# Side-chain swaps in an antibody Fv against a DUF1289 domain-containing protein

The target is a DUF1289 domain-containing protein from unclassified Gammaproteobacteria: MSVLSPCISVCLHDPATDYCYGCGRTRAEIQTWKSPQTDQEWKTKNLEEIKARLSGFQHEAFERSYAYKKKHGVSPIKELKLKGEYK

The starting Fv, numbered sequentially along each chain, is: VH: QVQLVQSGAEVKKPGASVKVSCKASGYTFTIFDINWVRQAPGQGLEWMGWIYPSTDKTNYAQKVQGRVTMTADTSTSTAYMDLRSLRSDDTAVYYCARLPDWLYVAIGSDQAVWGQGTTVTVSS VL: DIVMTQTPLSLSVTPGQPASISCKSSQSLLNSFGINQLYWYLQKPGQPPQLLIYEASNRASGVPDRFSGSGSGTDFTLKISRVEAEDVGIYYCMQILHPPATFGQGTKVEIK

Backbone model:
């Protein structure tokens, strides 16, 4: 089964670490996720790596958004954008 | 406008249970957690836990773990907090709230809001 | 649990005079991105708490500019440059870095 992308539509990165404030991926990791040659084992490992970059309420916020995305096909922030409830 | 409206005051005896409701309006209920916070008379605020309505996932404060159940009904946009085995030190005002959320603060789109509070009195 | 300690617990202020409230945490409130997860609330008599300051130093929407937050890591300060009658109530700091969310004991602000 394919690993669901951890993108939760935040799209803002910390200048010091390059980690996305939402999912914890670097820009390089995001590009690797997009490549058709990237296998599911790498994606599974990277998903564990990014969860380790988040702690406390940050980790919980990612997990809730990822669970929502699994259930509904879009992240909660993406849904707000589609409804026009996000600037 | 974003609003949380809670059920009315309750008087209970030790050992009983209480269920407080929190009806949400003005926003998409399923995508924000609902936190419960209580305040004993003359004392400060104590976080009890949260529920994420879309998945029913919960996180309870250790102090109330085992005695509390938080639920949500997405068809009525209402959250519930059920506290069992009541003791006199559970006497408090109970609030439901949307507390600041890291992701929505980060994108400039968070709206914190609190319900009006529900007084629960536990006396013998 | 992260312990939040406020000082003073009570203030009596002449209208128009400044007020300053300290909040200290038992561990750093900086998240993995260097952003303080520290919030200030005002609870007016008979009302639920209302958010004043988010992430240590940013005023919430509609909050007058006489309120300011400062500090980082473990030491934080809320200042009111000129206290008005409507500012009476109990001020709380709150952390949301790690569960459980925890609050300071509160600082009651009164008018002399």
């Amino acid at each position: 089964m394919s690993v669901l992308s951890p993108c939760i539509s935040v799209c803002l990165h910390d200048p010091a670490t390059d980690y996305c404030y939402g999912c914890g991926r670097t820009r390089a990791e995001i590009q690797t996720w997009k490549s058709p040659q990237t296998d599911q084992e790498w994606k599974t490992k990277n998903l564990e790596e990014i969860k380790a970059r988040l702690s406390g309420f940050q980790h919980e916020a990612f997990e809730r958004s990822y669970a929502y995305k699994k259930k509904h096909g879009v992240s909660p922030i993406k849904e707000l954008k589609l409804k026009g409830e996000y600037k | 406008q974003v609003q949380l409206v809670q059920s009315g005051a309750e008087v209970k005896k030790p050992g009983a249970s209480v269920k407080v409701s929190c009806k949400a309006s003005g926003y998409t209920f399923t995508i924000f957690d609902i936190n419960w916070v209580r305040q004993a008379p003359g004392q400060g605020l104590e976080w009890m836990g949260w529920i994420y309505p879309s998945t029913d996932k919960t996180n309870y404060a250790q102090k109330v773990q085992g005695r509390v159940t938080m639920t949500a009904d997405t068809s009525t946009s209402t959250a519930y907090m059920d506290l069992r085995s009541l003791r006199s030190d559970d006497t408090a005002v109970y609030y439901c709230a949307r507390l600041p959320d890291w992701l929505y603060v980060a994108i400039g789109s968070d709206q914190a809001v609190w319900g009006q509070g529900t007084t629960v009195t536990v006396s013998s | 649990d992260i312990v939040m300690t406020q000082t003073p617990l009570s203030l009596s202020v002449t209208p128009g005079q400044p007020a300053s409230i300290s909040c200290k945490s038992s561990q750093s409130l900086l998240n993995s991105f260097g952003i303080n997860q520290l919030y200030w609330y005002l609870q007016k008599p008979g009302q639920p708490p209302q958010l004043l300051i988010y992430e240590a130093s940013n005023r919430a929407s509609g909050v007058p500019d006489r309120f300011s937050g400062s500090g980082s890591g473990t030491d934080f300060t809320l200042k009111i440059s000129r206290v008005e009658a409507e500012d009476v109530g109990i001020y709380y700091c709150m952390q949301i870095l790690h569960p459980p969310a925890t609050f300071g004991q509160g600082t009651k602000v009164e008018i002399k």

All structures and binding effects here are computed, and confirming them would take experiments.

## Heavy W102Y

Carrying heavy W102Y, the mutant probably binds no differently from the reference, here the starting Fv. In CDR-H3, tyrosine reproduces the tryptophan's hydrogen bond to the backbone of target Y21 and its packing against target Y21 and Q58. Either aromatic donor appears adequate, and tryptophan stays.

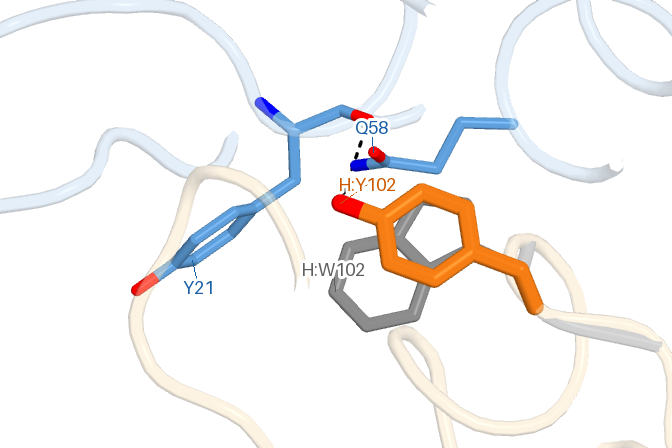
Heavy W102Y beside target Y21 and Q58, with the old side chain gray, the new one orange and target residues blue. Each close-up shows one of several predicted models, with close polar atoms joined by dashes; some don't hold up in repeat predictions, and the text doesn't count them.

## Heavy I31D

According to the structural model, heavy I31D greatly decreases binding. The CDR-H1 isoleucine rests on target Y68, P76 and L80, whereas the aspartate mutant cannot be placed reliably. Burying a carboxylate against this largely nonpolar patch is probably costly, and the swap is dropped.

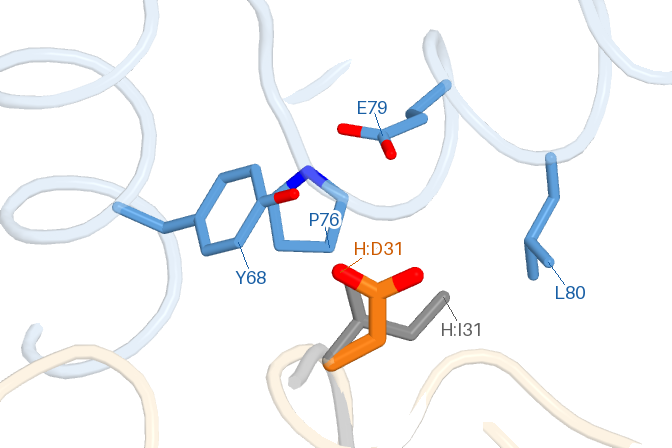
Heavy I31D, laid onto the earlier design's pose, with target Y68, P76, E79 and L80.

## Heavy Y104E

Checked in silico, heavy Y104E looks like a major downgrade. The CDR-H3 tyrosine covers target I77 and L80, and with glutamate the binding arrangement becomes uncertain. These aliphatic residues offer nothing to offset a charge and likely need a hydrophobic partner, so tyrosine remains.

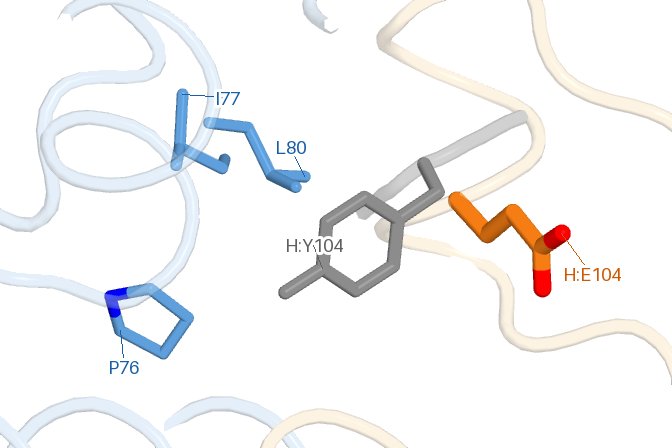
Heavy Y104E near target P76, I77 and L80.

## Light N31S

With light N31S, the Fv is probably a weaker binder than the reference. The CDR-L1 asparagine lies against target Q58, while the serine mutant has no dependable pose. Serine may be too short to support that contact or the loop's shape, and it is not kept.

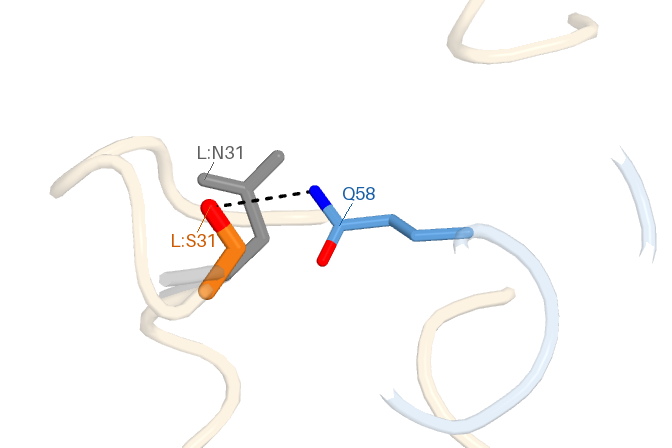
Light N31S next to target Q58.

## Heavy T28D

The model indicates that heavy T28D leaves binding essentially unaffected. Threonine in CDR-H1 hydrogen-bonds to target K83 and E85; aspartate instead forms a salt bridge with K83, while heavy W47 gains contact with target F57. One polar arrangement seems to replace another of similar value, and the reference stands.

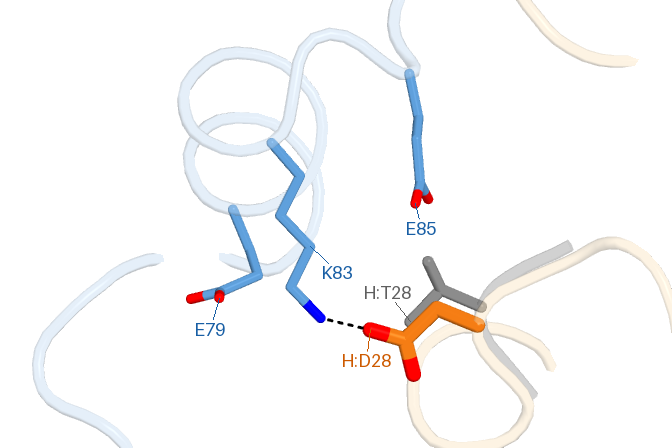
Heavy T28D with target E79, K83 and E85.

## Light I96G

Computationally, light I96G looks like an even trade. The CDR-L3 isoleucine packs against target F57, which glycine only grazes. Losing that packing costs little, perhaps because light P99 and A101 also flank the ring in the reference. The swap is not carried forward.

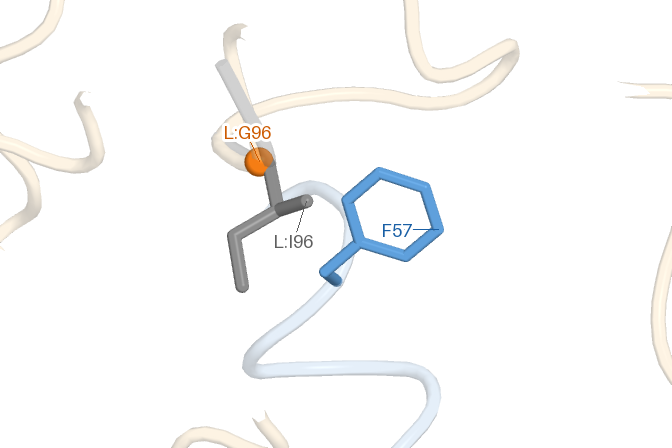
Light I96G beside target F57.

## Light S32R

Carrying light S32R, the mutant is expected to bind more weakly than the reference. This CDR-L1 serine hydrogen-bonds to target Q58 through both backbone and side chain, but the arginine mutant yields no trustworthy pose. A long side chain may be unable to maintain such close pairing, and serine is retained.

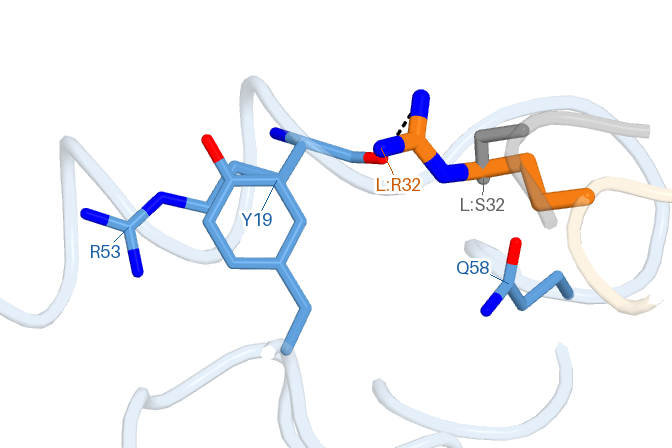
Light S32R near target Y19, R53 and Q58.

## Heavy S54D

According to the model, heavy S54D increases binding. The CDR-H2 serine packs against target Y68 and hydrogen-bonds to target H72 and, through its own backbone, to target K71. Aspartate preserves all of this and adds a salt bridge with K71. That pairing plausibly explains the gain, even though heavy D101 loses its bridge to target R64. This mutant becomes the reference.

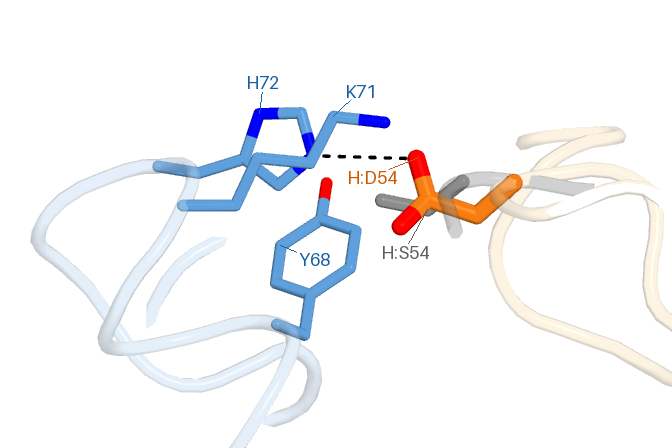
Heavy S54D with target Y68, K71 and H72.

## Light S32R on the heavy S54D background

Checked in silico on this background, light S32R again looks like a downgrade. Serine here bonds to target Q58 and the backbone of target R53. Arginine bonds to the backbone of target A52 and R53 and lies along R53 and L54, but gives up Q58, while light H98 loses contact with target S55. The new contacts apparently fail to compensate, and serine stays.

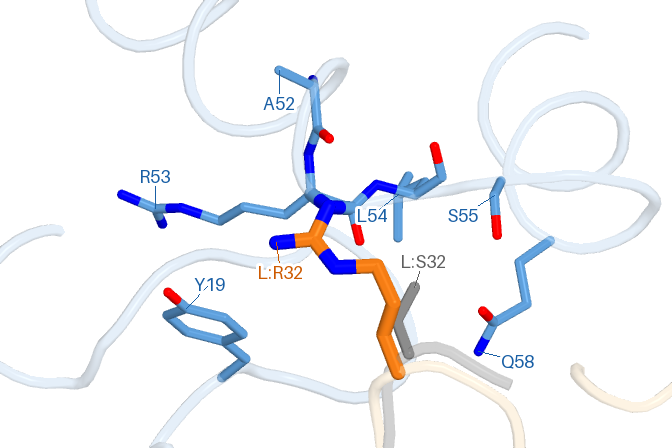
Light S32R among target Y19, A52, R53, L54, S55 and Q58.

## Heavy W50Q

Bearing heavy W50Q, the Fv probably binds much as the reference does. The CDR-H2 tryptophan leans on target R64, whereas glutamine merely brushes target F57. Meanwhile heavy D33 packs against R64, heavy D101 regains its bridge to it, and light A101 meets F57. These adjustments may offset the missing ring, and the reference is unchanged.

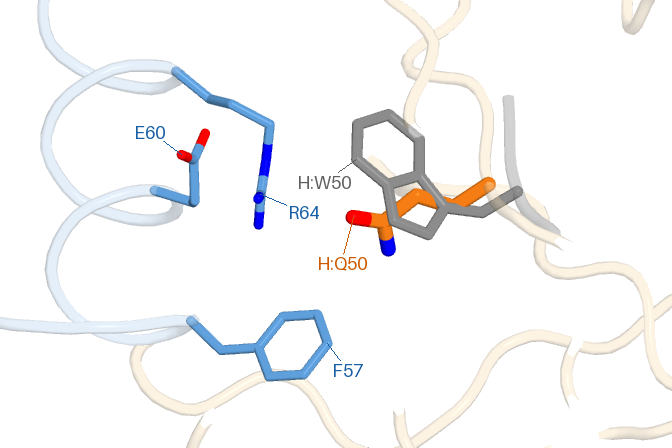
Heavy W50Q with target F57, E60 and R64.

## Light P99E

In the structural model, light P99E decreases binding. The CDR-L3 proline sits against target G56 and F57, but glutamate makes no lasting contact. Heavy W102 and L103 pick up target F57 and V10, respectively, while heavy L103 loses target A61, light N31 loses target Q58, and light S32 loses target R53. This reshuffling suggests that proline's rigid, nonpolar ring helps seat the Fv, and proline is kept.

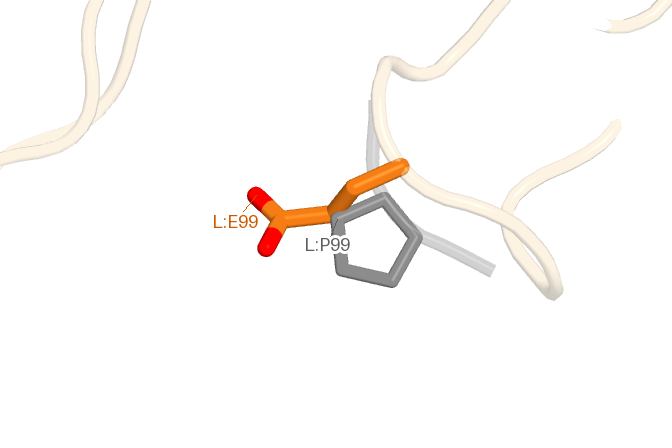
Light P99E, with the old binder laid onto the new pose and no target residue close enough to be drawn.

## Light I35R

Evaluated computationally, light I35R appears to make no real difference. The CDR-L1 isoleucine packs against target Y21, which arginine scarcely reaches. The contact is probably peripheral, and the swap is set aside.

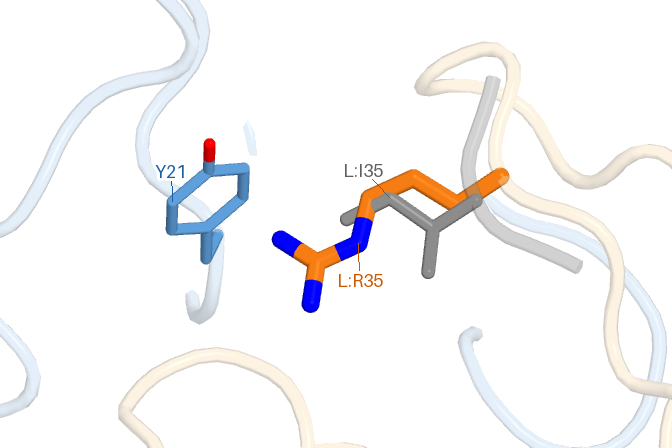
Light I35R beside target Y21.

## Heavy S109F

Carrying heavy S109F, the mutant is probably a stronger binder than the reference. The CDR-H3 serine contacts only target Y86, while phenylalanine spans Y86 and L80, likely burying more nonpolar surface. Elsewhere, heavy Y52 meets target Y68, heavy N59 hydrogen-bonds to target E60, and heavy D101 bridges to target R64. The swap joins heavy S54D in the reference.

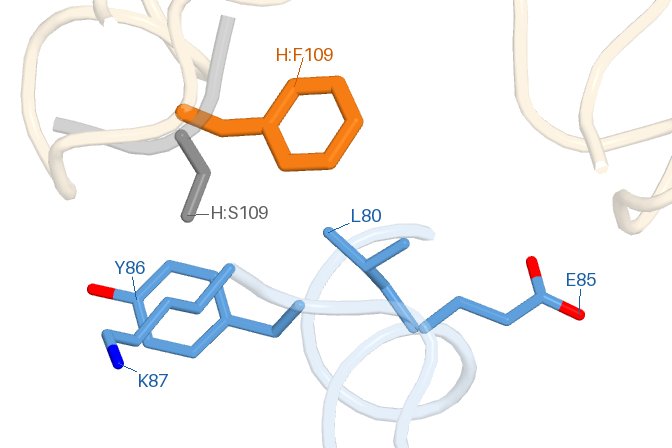
Heavy S109F near target L80, E85, Y86 and K87.

## Light I96L

The model predicts that light I96L increases binding. Leucine keeps the packing against target F57 and adds a hydrogen bond from its backbone to target Q58. Heavy K57 gains a salt bridge with target E60, while the heavy Y52 contact with target Y68, the heavy N59 bond to E60 and a light S32 bond to Q58 disappear. Since glycine was neutral here, the benefit may come less from bulk than from how leucine positions the loop. This mutant becomes the reference.

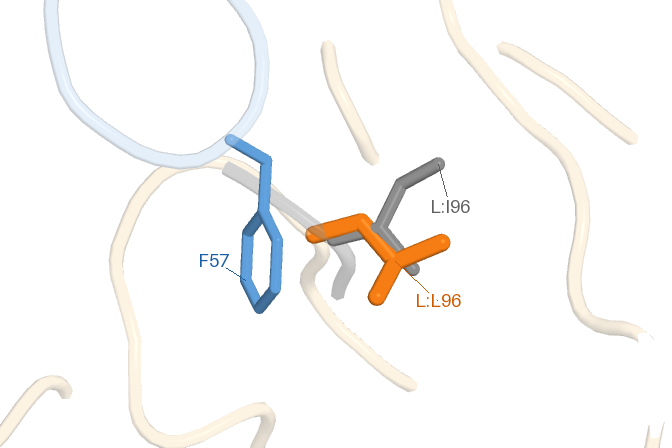
Light I96L beside target F57.

## Heavy D33N

Checked in silico, heavy D33N looks roughly neutral. The CDR-H1 aspartate forms a salt bridge with target R64, against which asparagine simply packs. Heavy I31 also loses target E79, heavy K57 its bridge to target E60, and light A101 target F57. The contacts do not explain why these losses cost so little. Aspartate remains.

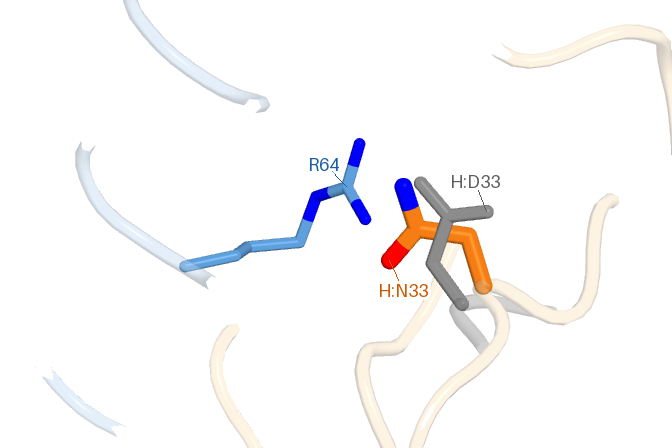
Heavy D33N next to target R64.

## What the target asks of a binder

The best design combines heavy S54D/S109F with light I96L. It is predicted to bind far better than the starting Fv, although its modelled interface is only moderately certain.

Its sequence is: VH: QVQLVQSGAEVKKPGASVKVSCKASGYTFTIFDINWVRQAPGQGLEWMGWIYPDTDKTNYAQKVQGRVTMTADTSTSTAYMDLRSLRSDDTAVYYCARLPDWLYVAIGFDQAVWGQGTTVTVSS VL: DIVMTQTPLSLSVTPGQPASISCKSSQSLLNSFGINQLYWYLQKPGQPPQLLIYEASNRASGVPDRFSGSGSGTDFTLKISRVEAEDVGIYYCMQLLHPPATFGQGTKVEIK

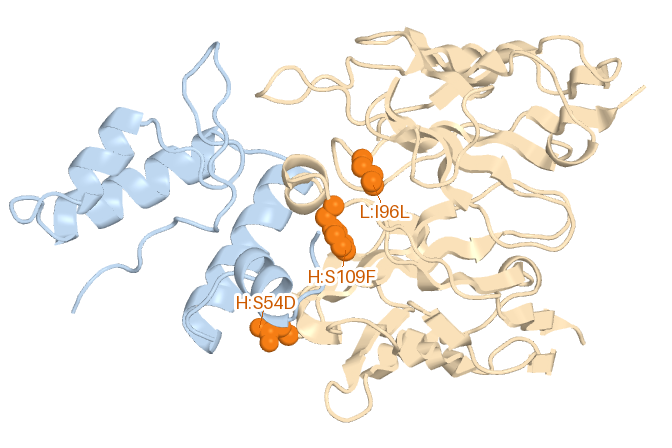
The final complex, with the target pale blue, the binder pale orange and the side chains that differ from the start as orange spheres.

The predictions favor hydrophobic cover for the target surface formed by Y68, P76, I77, L80 and Y86, supplied by heavy I31, Y104 and F109. At heavy 102, either tryptophan or tyrosine serves against target Y21. Around target G56, F57 and Q58, they favor proline at light 99, leucine at light 96, and the compact polar pair of light N31 and S32.

Added negative charge is favored at heavy 54, where aspartate reaches target K71 while preserving the existing hydrogen bonds. A salt bridge alone does not ensure a predicted gain, since adding one at heavy 28 or removing one at heavy 33 changes little. Heavy 50 and light 35 also tolerate the swaps tried. The predictions argue against shortening light N31 to serine, against arginine at light 32, and against acidic residues on nonpolar contacts, at light 99 and above all at heavy 31 and 104.